Scientist: The target is the thiamine biosynthesis protein ThiS from Deinococcus: MNNQTSVPPQVKPHAINVQVRYPAAVEPYHDHLTPSTTVGELKTLVLQAFGLTDGAVEQTGTVTYDLIYNRTKLTDPNETLGRLVGDHPEVKMALAQVITQG

The starting nanobody, numbered sequentially along its chain, is: QVQLQESGGGLVQAGGSLRLSCAASGTISNIYVMGWYRQAPGKERELVASINSNGRTNYADSVKGRFTISRDNAKNTVYLQMNSLKPEDTAVYYCAVSQNKYTLAEPQILYWGQGTQVTVSS

Predicted structure:
Amino acid sequence: MNNQTSVPPQVKPHAINVQVRYPAAVEPYHDHLTPSTTVGELKTLVLQAFGLTDGAVEQTGTVTYDLIYNRTKLTDPNETLGRLVGDHPEVKMALAQVITQG
Amino acid sequence: QVQLQESGGGLVQAGGSLRLSCAASGTISNIYVMGWYRQAPGKERELVASINSNGRTNYADSVKGRFTISRDNAKNTVYLQMNSLKPEDTAVYYCAVSQNKYTLAEPQILYWGQGTQVTVSS
Repeated sequence: MNNQTSVPPQVKPHAINVQVRYPAAVEPYHDHLTPSTTVGELKTLVLQAFGLTDGAVEQTGTVTYDLIYNRTKLTDPNETLGRLVGDHPEVKMALAQVITQG
Repeated sequence: QVQLQESGGGLVQAGGSLRLSCAASGTISNIYVMGWYRQAPGKERELVASINSNGRTNYADSVKGRFTISRDNAKNTVYLQMNSLKPEDTAVYYCAVSQNKYTLAEPQILYWGQGTQVTVSS
């Protein structure tokens, strides 16, 4: 009998293919991350990859960045990629710059 | 230490073409993104085009379809083919290079060229 259909779980995403686009970058951020990766951890990785500093105070104001998923900004830094995408093997987001004046 | 040498600027009539070159020499390992900025009199410097070592490109909206960036990795040289030139393309064009794998943003630029003048007459 076929012993492969009932023993190994179907494809489970031990790694999620993550892409994060940013307008000033020649290509999106690409990585393979575990489902337990949080939104906060992803944001840190993306900012480091692009050489950006979150919360910098500049002449135009305070510069921060948001991750955008499905046209909605992600507000919970403890949310995980696995909970956002379920069993899908990939996720595409954008990084958006926000300038806040005092 | 890296030196960037631009060439190919000059005066051209509107509708004409120019090809800029920028050769990088010196200790050039870890240069990932190369490209071109321009600055017209009285305006802020703006990114025109960039290219990484894998050939992926980015263009300012104002030059898309008219300008083409290319790169010879063996020579560490980047080229900007500028077609259908307009008077508003008149500027000093600067070569720039970055060790950041994604961006040619100004804080990430390691080296700038001295600039080459492009003047487009009507």

Colleague: All the structures and binding outcomes we discuss are computed, not measured.

Scientist: What does S98G do? In the binder's CDR3, S98 has no consistent contact with the target.

Colleague: Predicted binding is essentially unchanged. Glycine makes no consistent contact either, so the serine side chain seems to contribute little. The starting design remains our template, the best design so far.

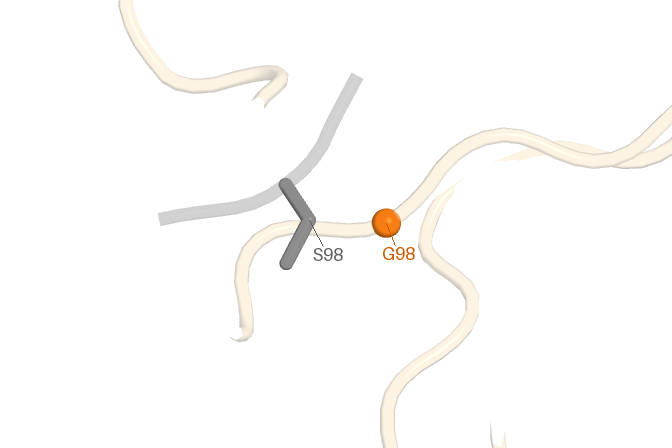
S98G is shown with the old side chain in gray and the new residue in orange; target residues, blue in other close-ups, are too distant to appear. Here and below, any dashes link polar atoms that lie close in one sampled model; the text follows the consensus of the predictions, so the two can differ.

Scientist: And Y102I? The binder's Y102, in CDR3, forms a backbone-to-backbone hydrogen bond with target V26 and lies against E27, P28, Y29, A49 and F50.

Colleague: The mutant comes out level in the prediction, so the template stays. Isoleucine keeps the hydrogen bond and touches target E27 and F50, but loses the rest. Meanwhile, binder T103 gains a hydrogen bond to the backbone of target A24, and binder P107 meets target L52. Those gains may offset the missing ring.

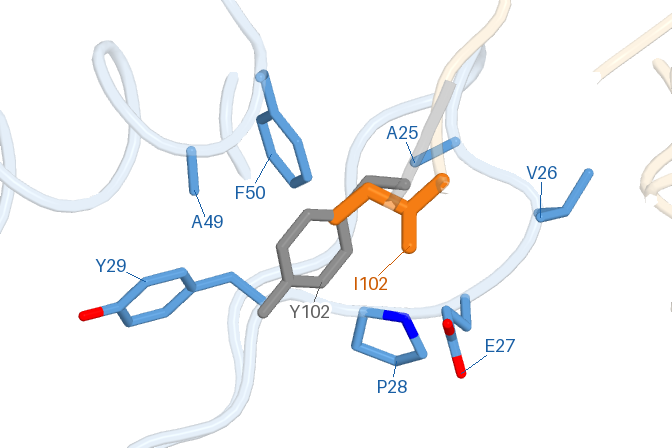
Y102I is shown with target A25 through Y29, A49 and F50.

Scientist: In CDR1, the binder's V33 rests against target V26. What happens with V33A?

Colleague: It is predicted to diminish binding sharply, and no reliable binding arrangement emerges. Alanine lacks valine's branching methyl groups, so I infer that the binder depends on their hydrophobic contact with target V26.

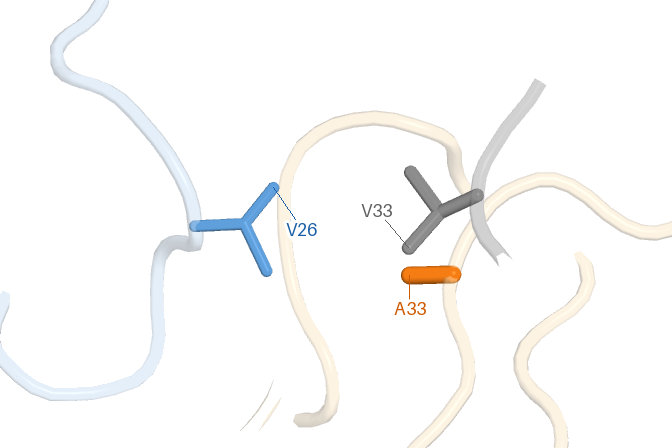
V33A is shown beside target V26.

Scientist: How about R56H/T103Y? The binder's R56, in CDR2, forms a salt bridge with target E27, while its T103, in CDR3, touches target A25 and F50.

Colleague: That pair comes out behind in the prediction, with the binder's placement uncertain. Histidine is shorter than arginine and mostly neutral, and tyrosine is much bulkier than threonine. Either mutation could be responsible.

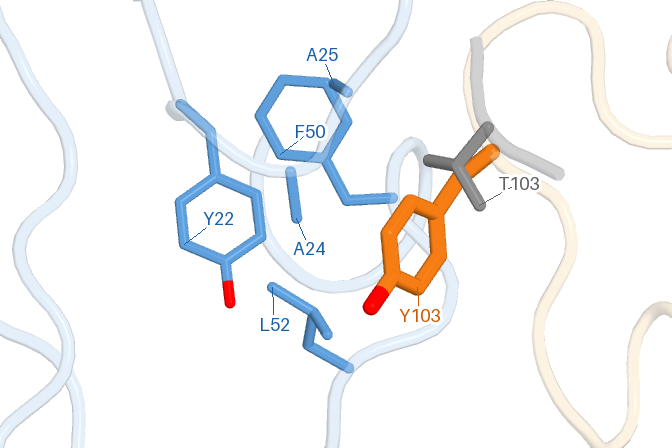
T103Y is shown among target Y22, A24, A25, F50 and L52.

Scientist: Take N58Y/P107S. The binder's N58, in CDR2, contacts target V26, and its P107, in CDR3, has no stable partner on the target.

Colleague: This mutant is predicted to boost binding greatly and becomes the template. Its Y58 lies against target P23 and A24, and its S107 hydrogen-bonds to the backbone of target G51. An aromatic ring suits a nonpolar proline and alanine surface, while serine offers a hydrogen-bond donor that proline lacks. Both could help, and I cannot divide the credit.

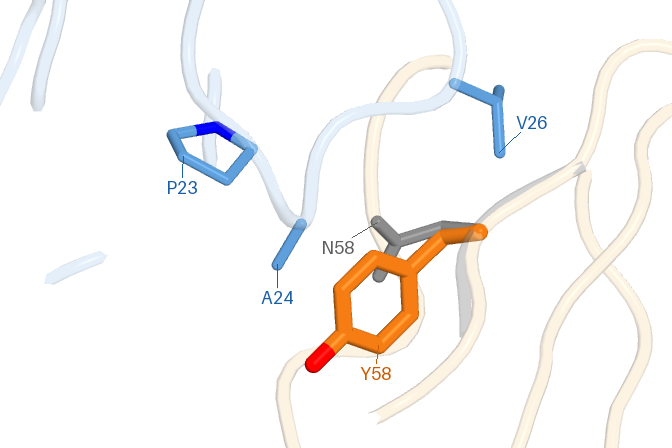
N58Y is shown with target P23, A24 and V26, with the old binder laid onto the new pose.

Scientist: On that template, what about S50F/Y102K? The binder's S50, in CDR2, only grazes target V26, while its Y102 spans target V26 through Y29, A49 and F50.

Colleague: It falls far behind in the prediction and yields no trustworthy pose. Phenylalanine may crowd the space near target V26, or lysine's charge may sit poorly by target F50. The pair doesn't separate those possibilities.

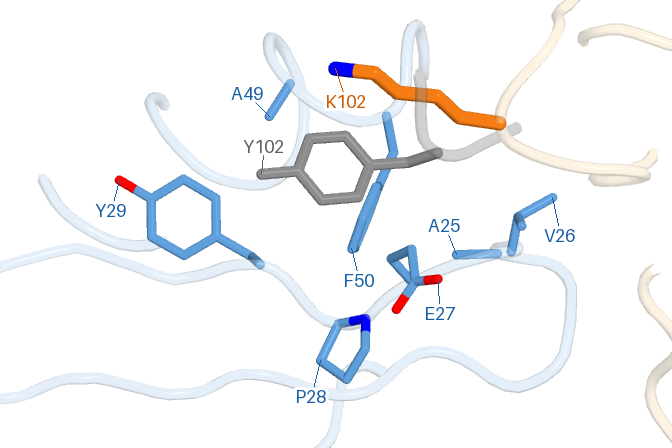
Y102K is shown with target A25 through Y29, A49 and F50.

Scientist: And R56N/K101E? The binder's R56 now touches target V26 as well as pairing with E27. Its K101, in CDR3, just brushes those same residues.

Colleague: Together they are predicted to diminish binding severely, leaving the new contacts uncertain. Two positive charges disappear and a negative one arrives near target E27, so repulsion is plausible, though neither mutation is isolated.

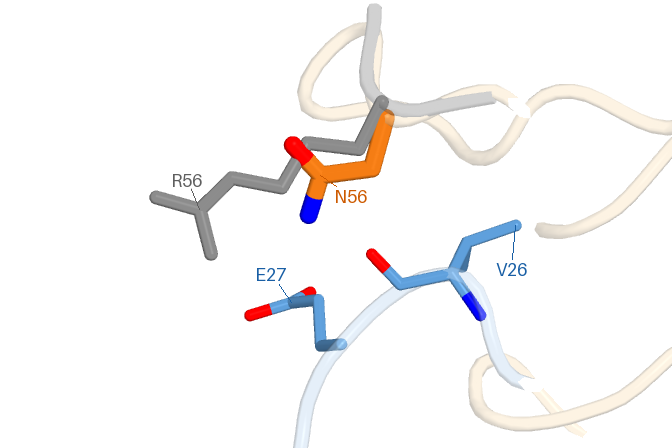
R56N is shown near target V26 and E27, with the mutant laid onto the earlier design's pose.

Scientist: What does R56G do alone? It removes the side chain that contacts target V26 and forms the salt bridge with E27.

Colleague: It comes out ahead in the prediction and joins N58Y/P107S in the template. Glycine only skims target V26, so the contacts don't explain the gain. Its small size or backbone freedom may let CDR2 settle more comfortably. The salt bridge is evidently dispensable in this mutant.

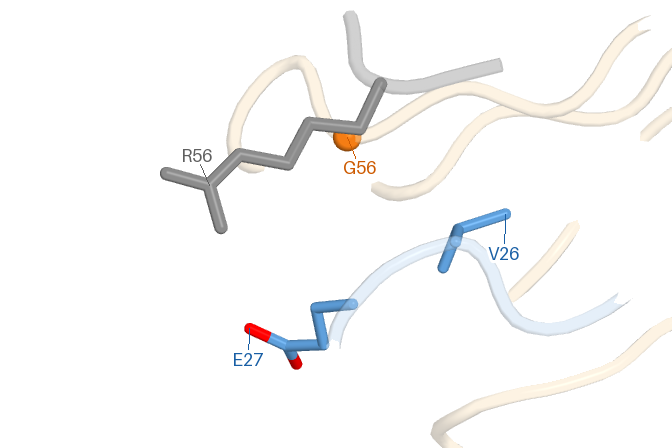
R56G is shown beside target V26 and E27.

Scientist: Then G56P, replacing that glycine and its faint contact with target V26?

Colleague: Proline is predicted to diminish binding. It sits against target V26, but binder V33 loses its own contact there, and binder N100 loses contact with target F50. Proline restricts the backbone, so it may shift the fit at the expense of other contacts.

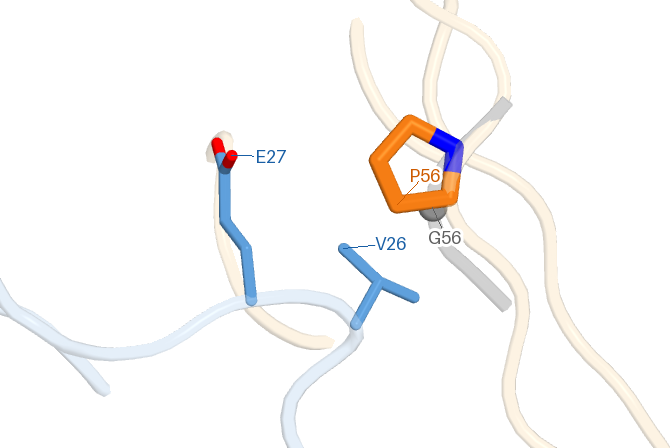
G56P is shown with target V26 and E27.

Scientist: Consider Y58R/Y102N. The binder's Y58 covers target P23 and A24, and its Y102 lies along target V26 through Y29, A49 and F50.

Colleague: The prediction puts this mutant far behind, without a dependable picture of the complex. Exchanging both rings for charged or polar side chains probably sacrifices nonpolar packing, though the cost of each is unknown.

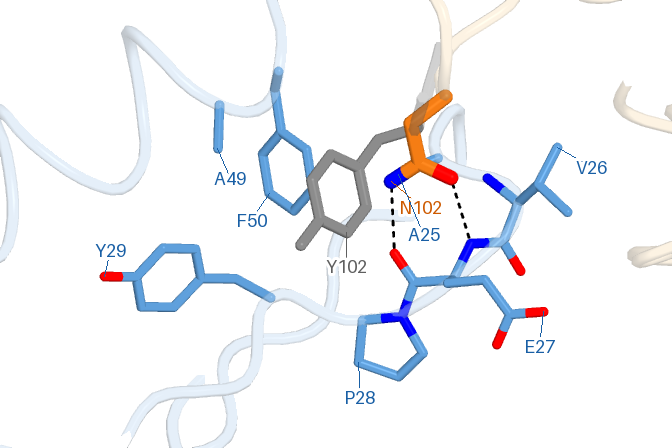
Y102N is shown among target A25 through Y29, A49 and F50.

Scientist: What about N52S? The binder's N52, in CDR2, is another neighbor of target V26.

Colleague: It comes out behind in the prediction. Serine still touches target V26, so no lost partner accounts for the result. The shorter side chain may simply fit less snugly.

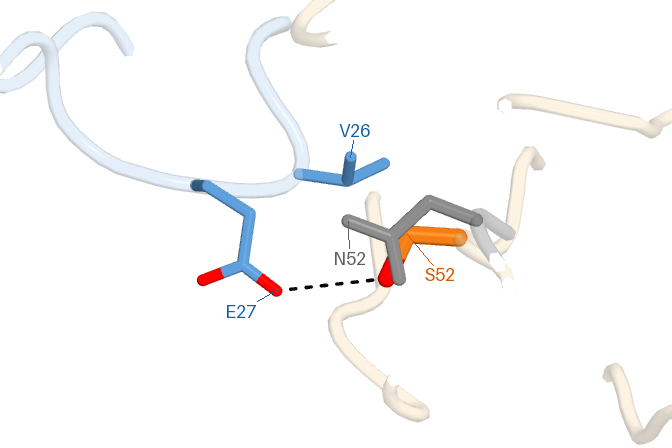
N52S is shown next to target V26 and E27.

Scientist: And K101R/Y102F? The binder's K101 lightly touches target V26 and E27, while its Y102 has the backbone bond to target V26 and contacts with E27 through Y29, A49 and F50.

Colleague: Predicted binding holds about steady, and the template is unchanged. Both new residues reproduce the old contacts. Since phenylalanine is tyrosine without the hydroxyl, that group appears unnecessary here.

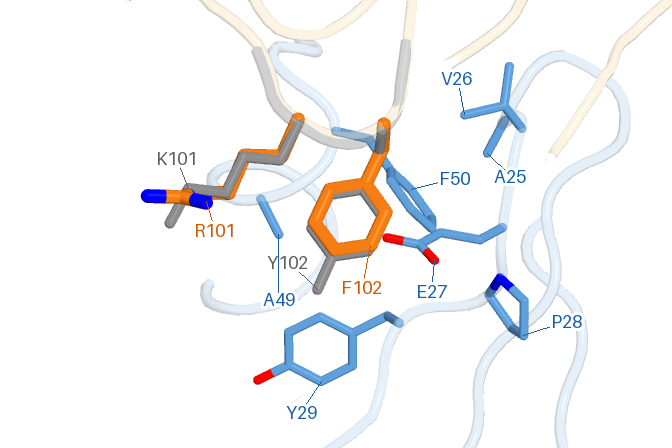
K101R/Y102F is shown with target A25 through Y29, A49 and F50.

Scientist: How does I51T/K101P fare? The binder's I51, in CDR2, has only a glancing contact with target V26, much as its K101 has with target V26 and E27.

Colleague: It roughly ties in the prediction and isn't carried forward. Both new residues graze target V26, and binder N100 loses contact with target F50. The original side chains seem peripheral, and a positive charge at binder position 101 looks optional.

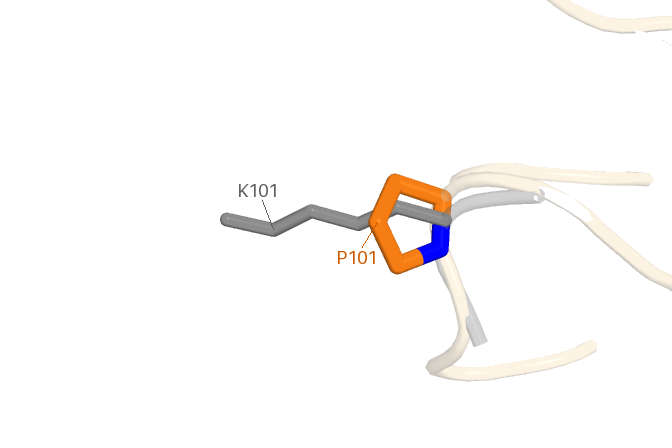
K101P is shown with no target residue near enough to be drawn.

Scientist: What happens with Y58W, changing the ring that rests on target P23 and A24?

Colleague: Tryptophan is predicted to diminish binding substantially. It keeps both contacts and even adds a hydrogen bond to the backbone of target P23, while binder N100 loses target F50. The previous mutant tolerates that same loss, so the contacts are not a sufficient explanation. Perhaps the larger ring strains the overall fit.

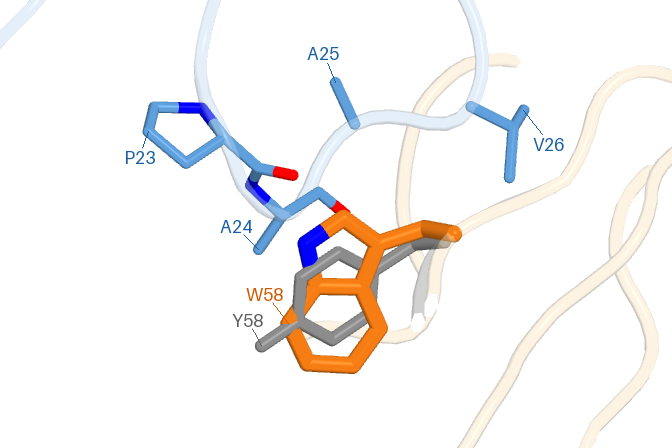
Y58W is shown against target P23 through V26.

Scientist: And N54G/Y58F? The binder's N54, in CDR2, has no lasting target contact, and its Y58 again starts on target P23 and A24.

Colleague: The prediction shows little difference, so we keep the template. Binder G54 makes no lasting contact, and F58 covers the same target residues as tyrosine. This suggests that the six-membered ring matters more than its hydroxyl.

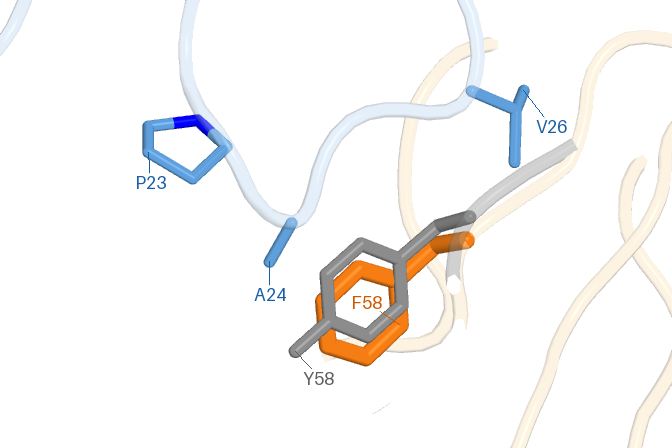
Y58F is shown with target P23, A24 and V26.

Scientist: What about T103Y/Q108S in CDR3? In this template, T103 touches target A25 and F50 and hydrogen-bonds to the F50 backbone. The binder's Q108 rests against target G51.

Colleague: This mutant comes out far behind in the prediction. Tyrosine reaches target Y22, A24, F50 and L52 but gives up A25 and the hydrogen bond, while serine makes no steady contact. The lost bond, the added bulk or the lost contact with target G51 could each contribute. Touching more residues doesn't guarantee a better fit.

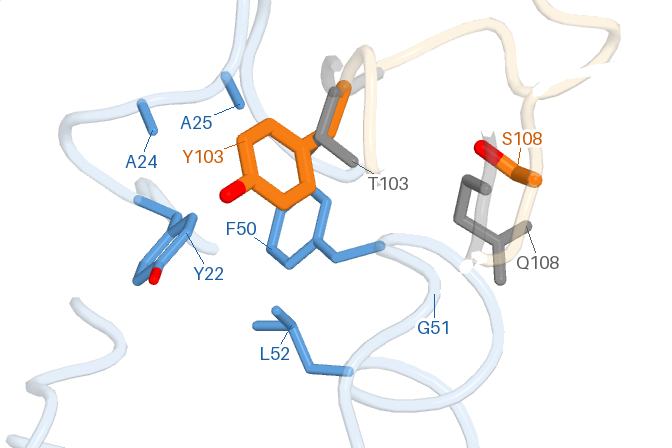
T103Y/Q108S is shown among target Y22, A24, A25, F50, G51 and L52.

Scientist: Take Y58L/Y102W. It replaces the binder's ring on target P23 and A24, and its ring along target E27 through Y29, A49 and F50.

Colleague: The combination is predicted to diminish binding greatly, and the binder cannot be placed reliably. Both replacements are hydrophobic, so shape probably matters too. Leucine lacks a flat face and tryptophan may be too large, but I can't assign the loss to either.

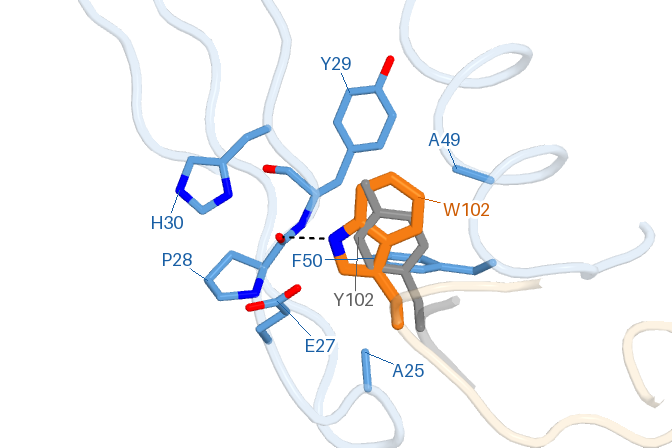
Y102W is shown with target A25, E27 through H30, A49 and F50.

Scientist: And G56S/T103L? The binder's G56 skims target V26, while its T103 contacts target A25 and F50 and bonds to the latter's backbone.

Colleague: In the prediction, it comes out behind. Serine now presses against target V26, and leucine touches target Y22, A24 and A25 but leaves F50. Leucine has no hydroxyl for a hydrogen bond, and serine has less backbone freedom than glycine, so either could carry the cost.

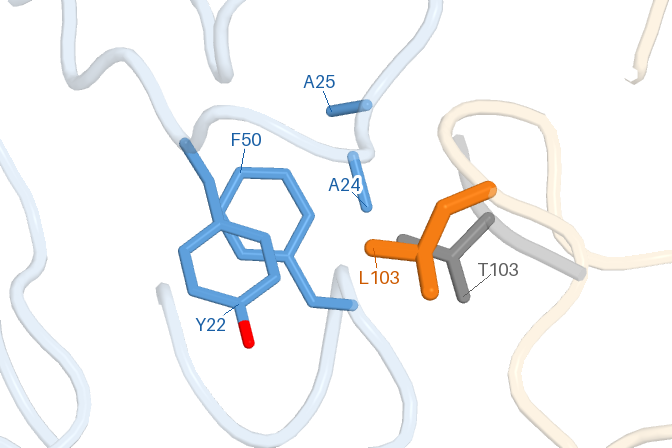
T103L is shown beside target Y22, A24, A25 and F50.

Scientist: What does S50F/Y102D do? The binder's S50 is at the edge of contact with target V26, and its Y102 engages target V26 through Y29, A49 and F50.

Colleague: It lands far behind in the prediction, with no convincing bound arrangement. Aspartate removes the ring and puts a negative charge near target E27, which is likely unfavorable. However, S50F is also present in the Y102K mutant and could account for both losses.

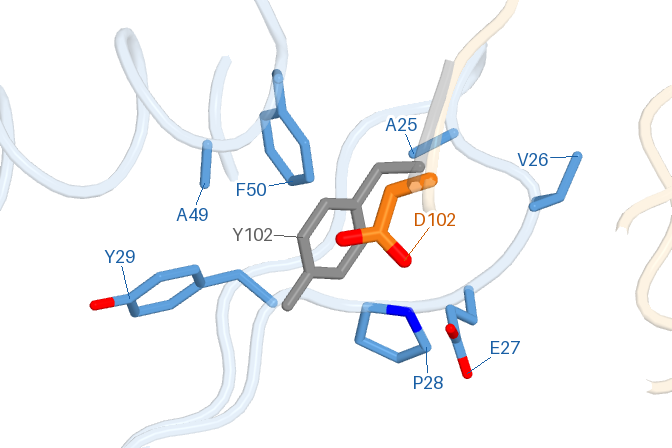
Y102D is shown with target A25 through Y29, A49 and F50, with the mutant laid onto the earlier design's pose.

Scientist: Which design is best overall?

Colleague: The template carrying R56G/N58Y/P107S. It comes out far ahead of the start in the prediction, with moderate confidence in its modelled interface. Its sequence is: QVQLQESGGGLVQAGGSLRLSCAASGTISNIYVMGWYRQAPGKERELVASINSNGGTYYADSVKGRFTISRDNAKNTVYLQMNSLKPEDTAVYYCAVSQNKYTLAESQILYWGQGTQVTVSS

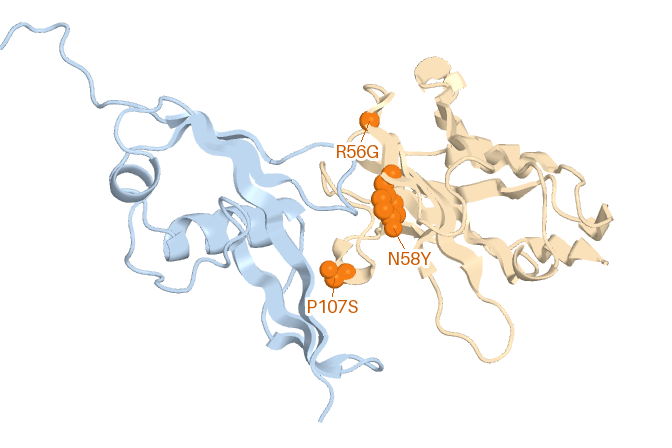
The final complex shows the target in pale blue and the binder in pale orange, with side chains that differ from the start as orange spheres.

Scientist: So what does this target want from a binder?

Colleague: The predictions favor close packing and backbone hydrogen bonds along two target stretches, P23 through Y29 and A49 through G51. Around target V26, they favor keeping binder V33 and N52, with glycine at 56. Against target P23 and A24, they favor tyrosine or phenylalanine at binder position 58.

In CDR3, position 102 bonds to the backbone of target V26 and accepts tyrosine, phenylalanine or isoleucine. The binder's compact polar residues N100, T103 and S107 bond to the backbones of target A49, F50 and G51, respectively, though their separate contributions are unknown. Binder Q108 also touches target G51, and the binder's framework E44 meets target Q59.

The predictions argue against shrinking binder V33 or N52, and against proline at 56 or tryptophan at 58. With less certainty, because the evidence comes from paired mutations, they disfavor phenylalanine at 50, arginine or leucine at 58, glutamate at 101, bulky residues at 103, serine at 108, and charged, small polar or oversized residues at 102. Overall, they favor side chains that fit their space, even at the price of a salt bridge or an extra contact.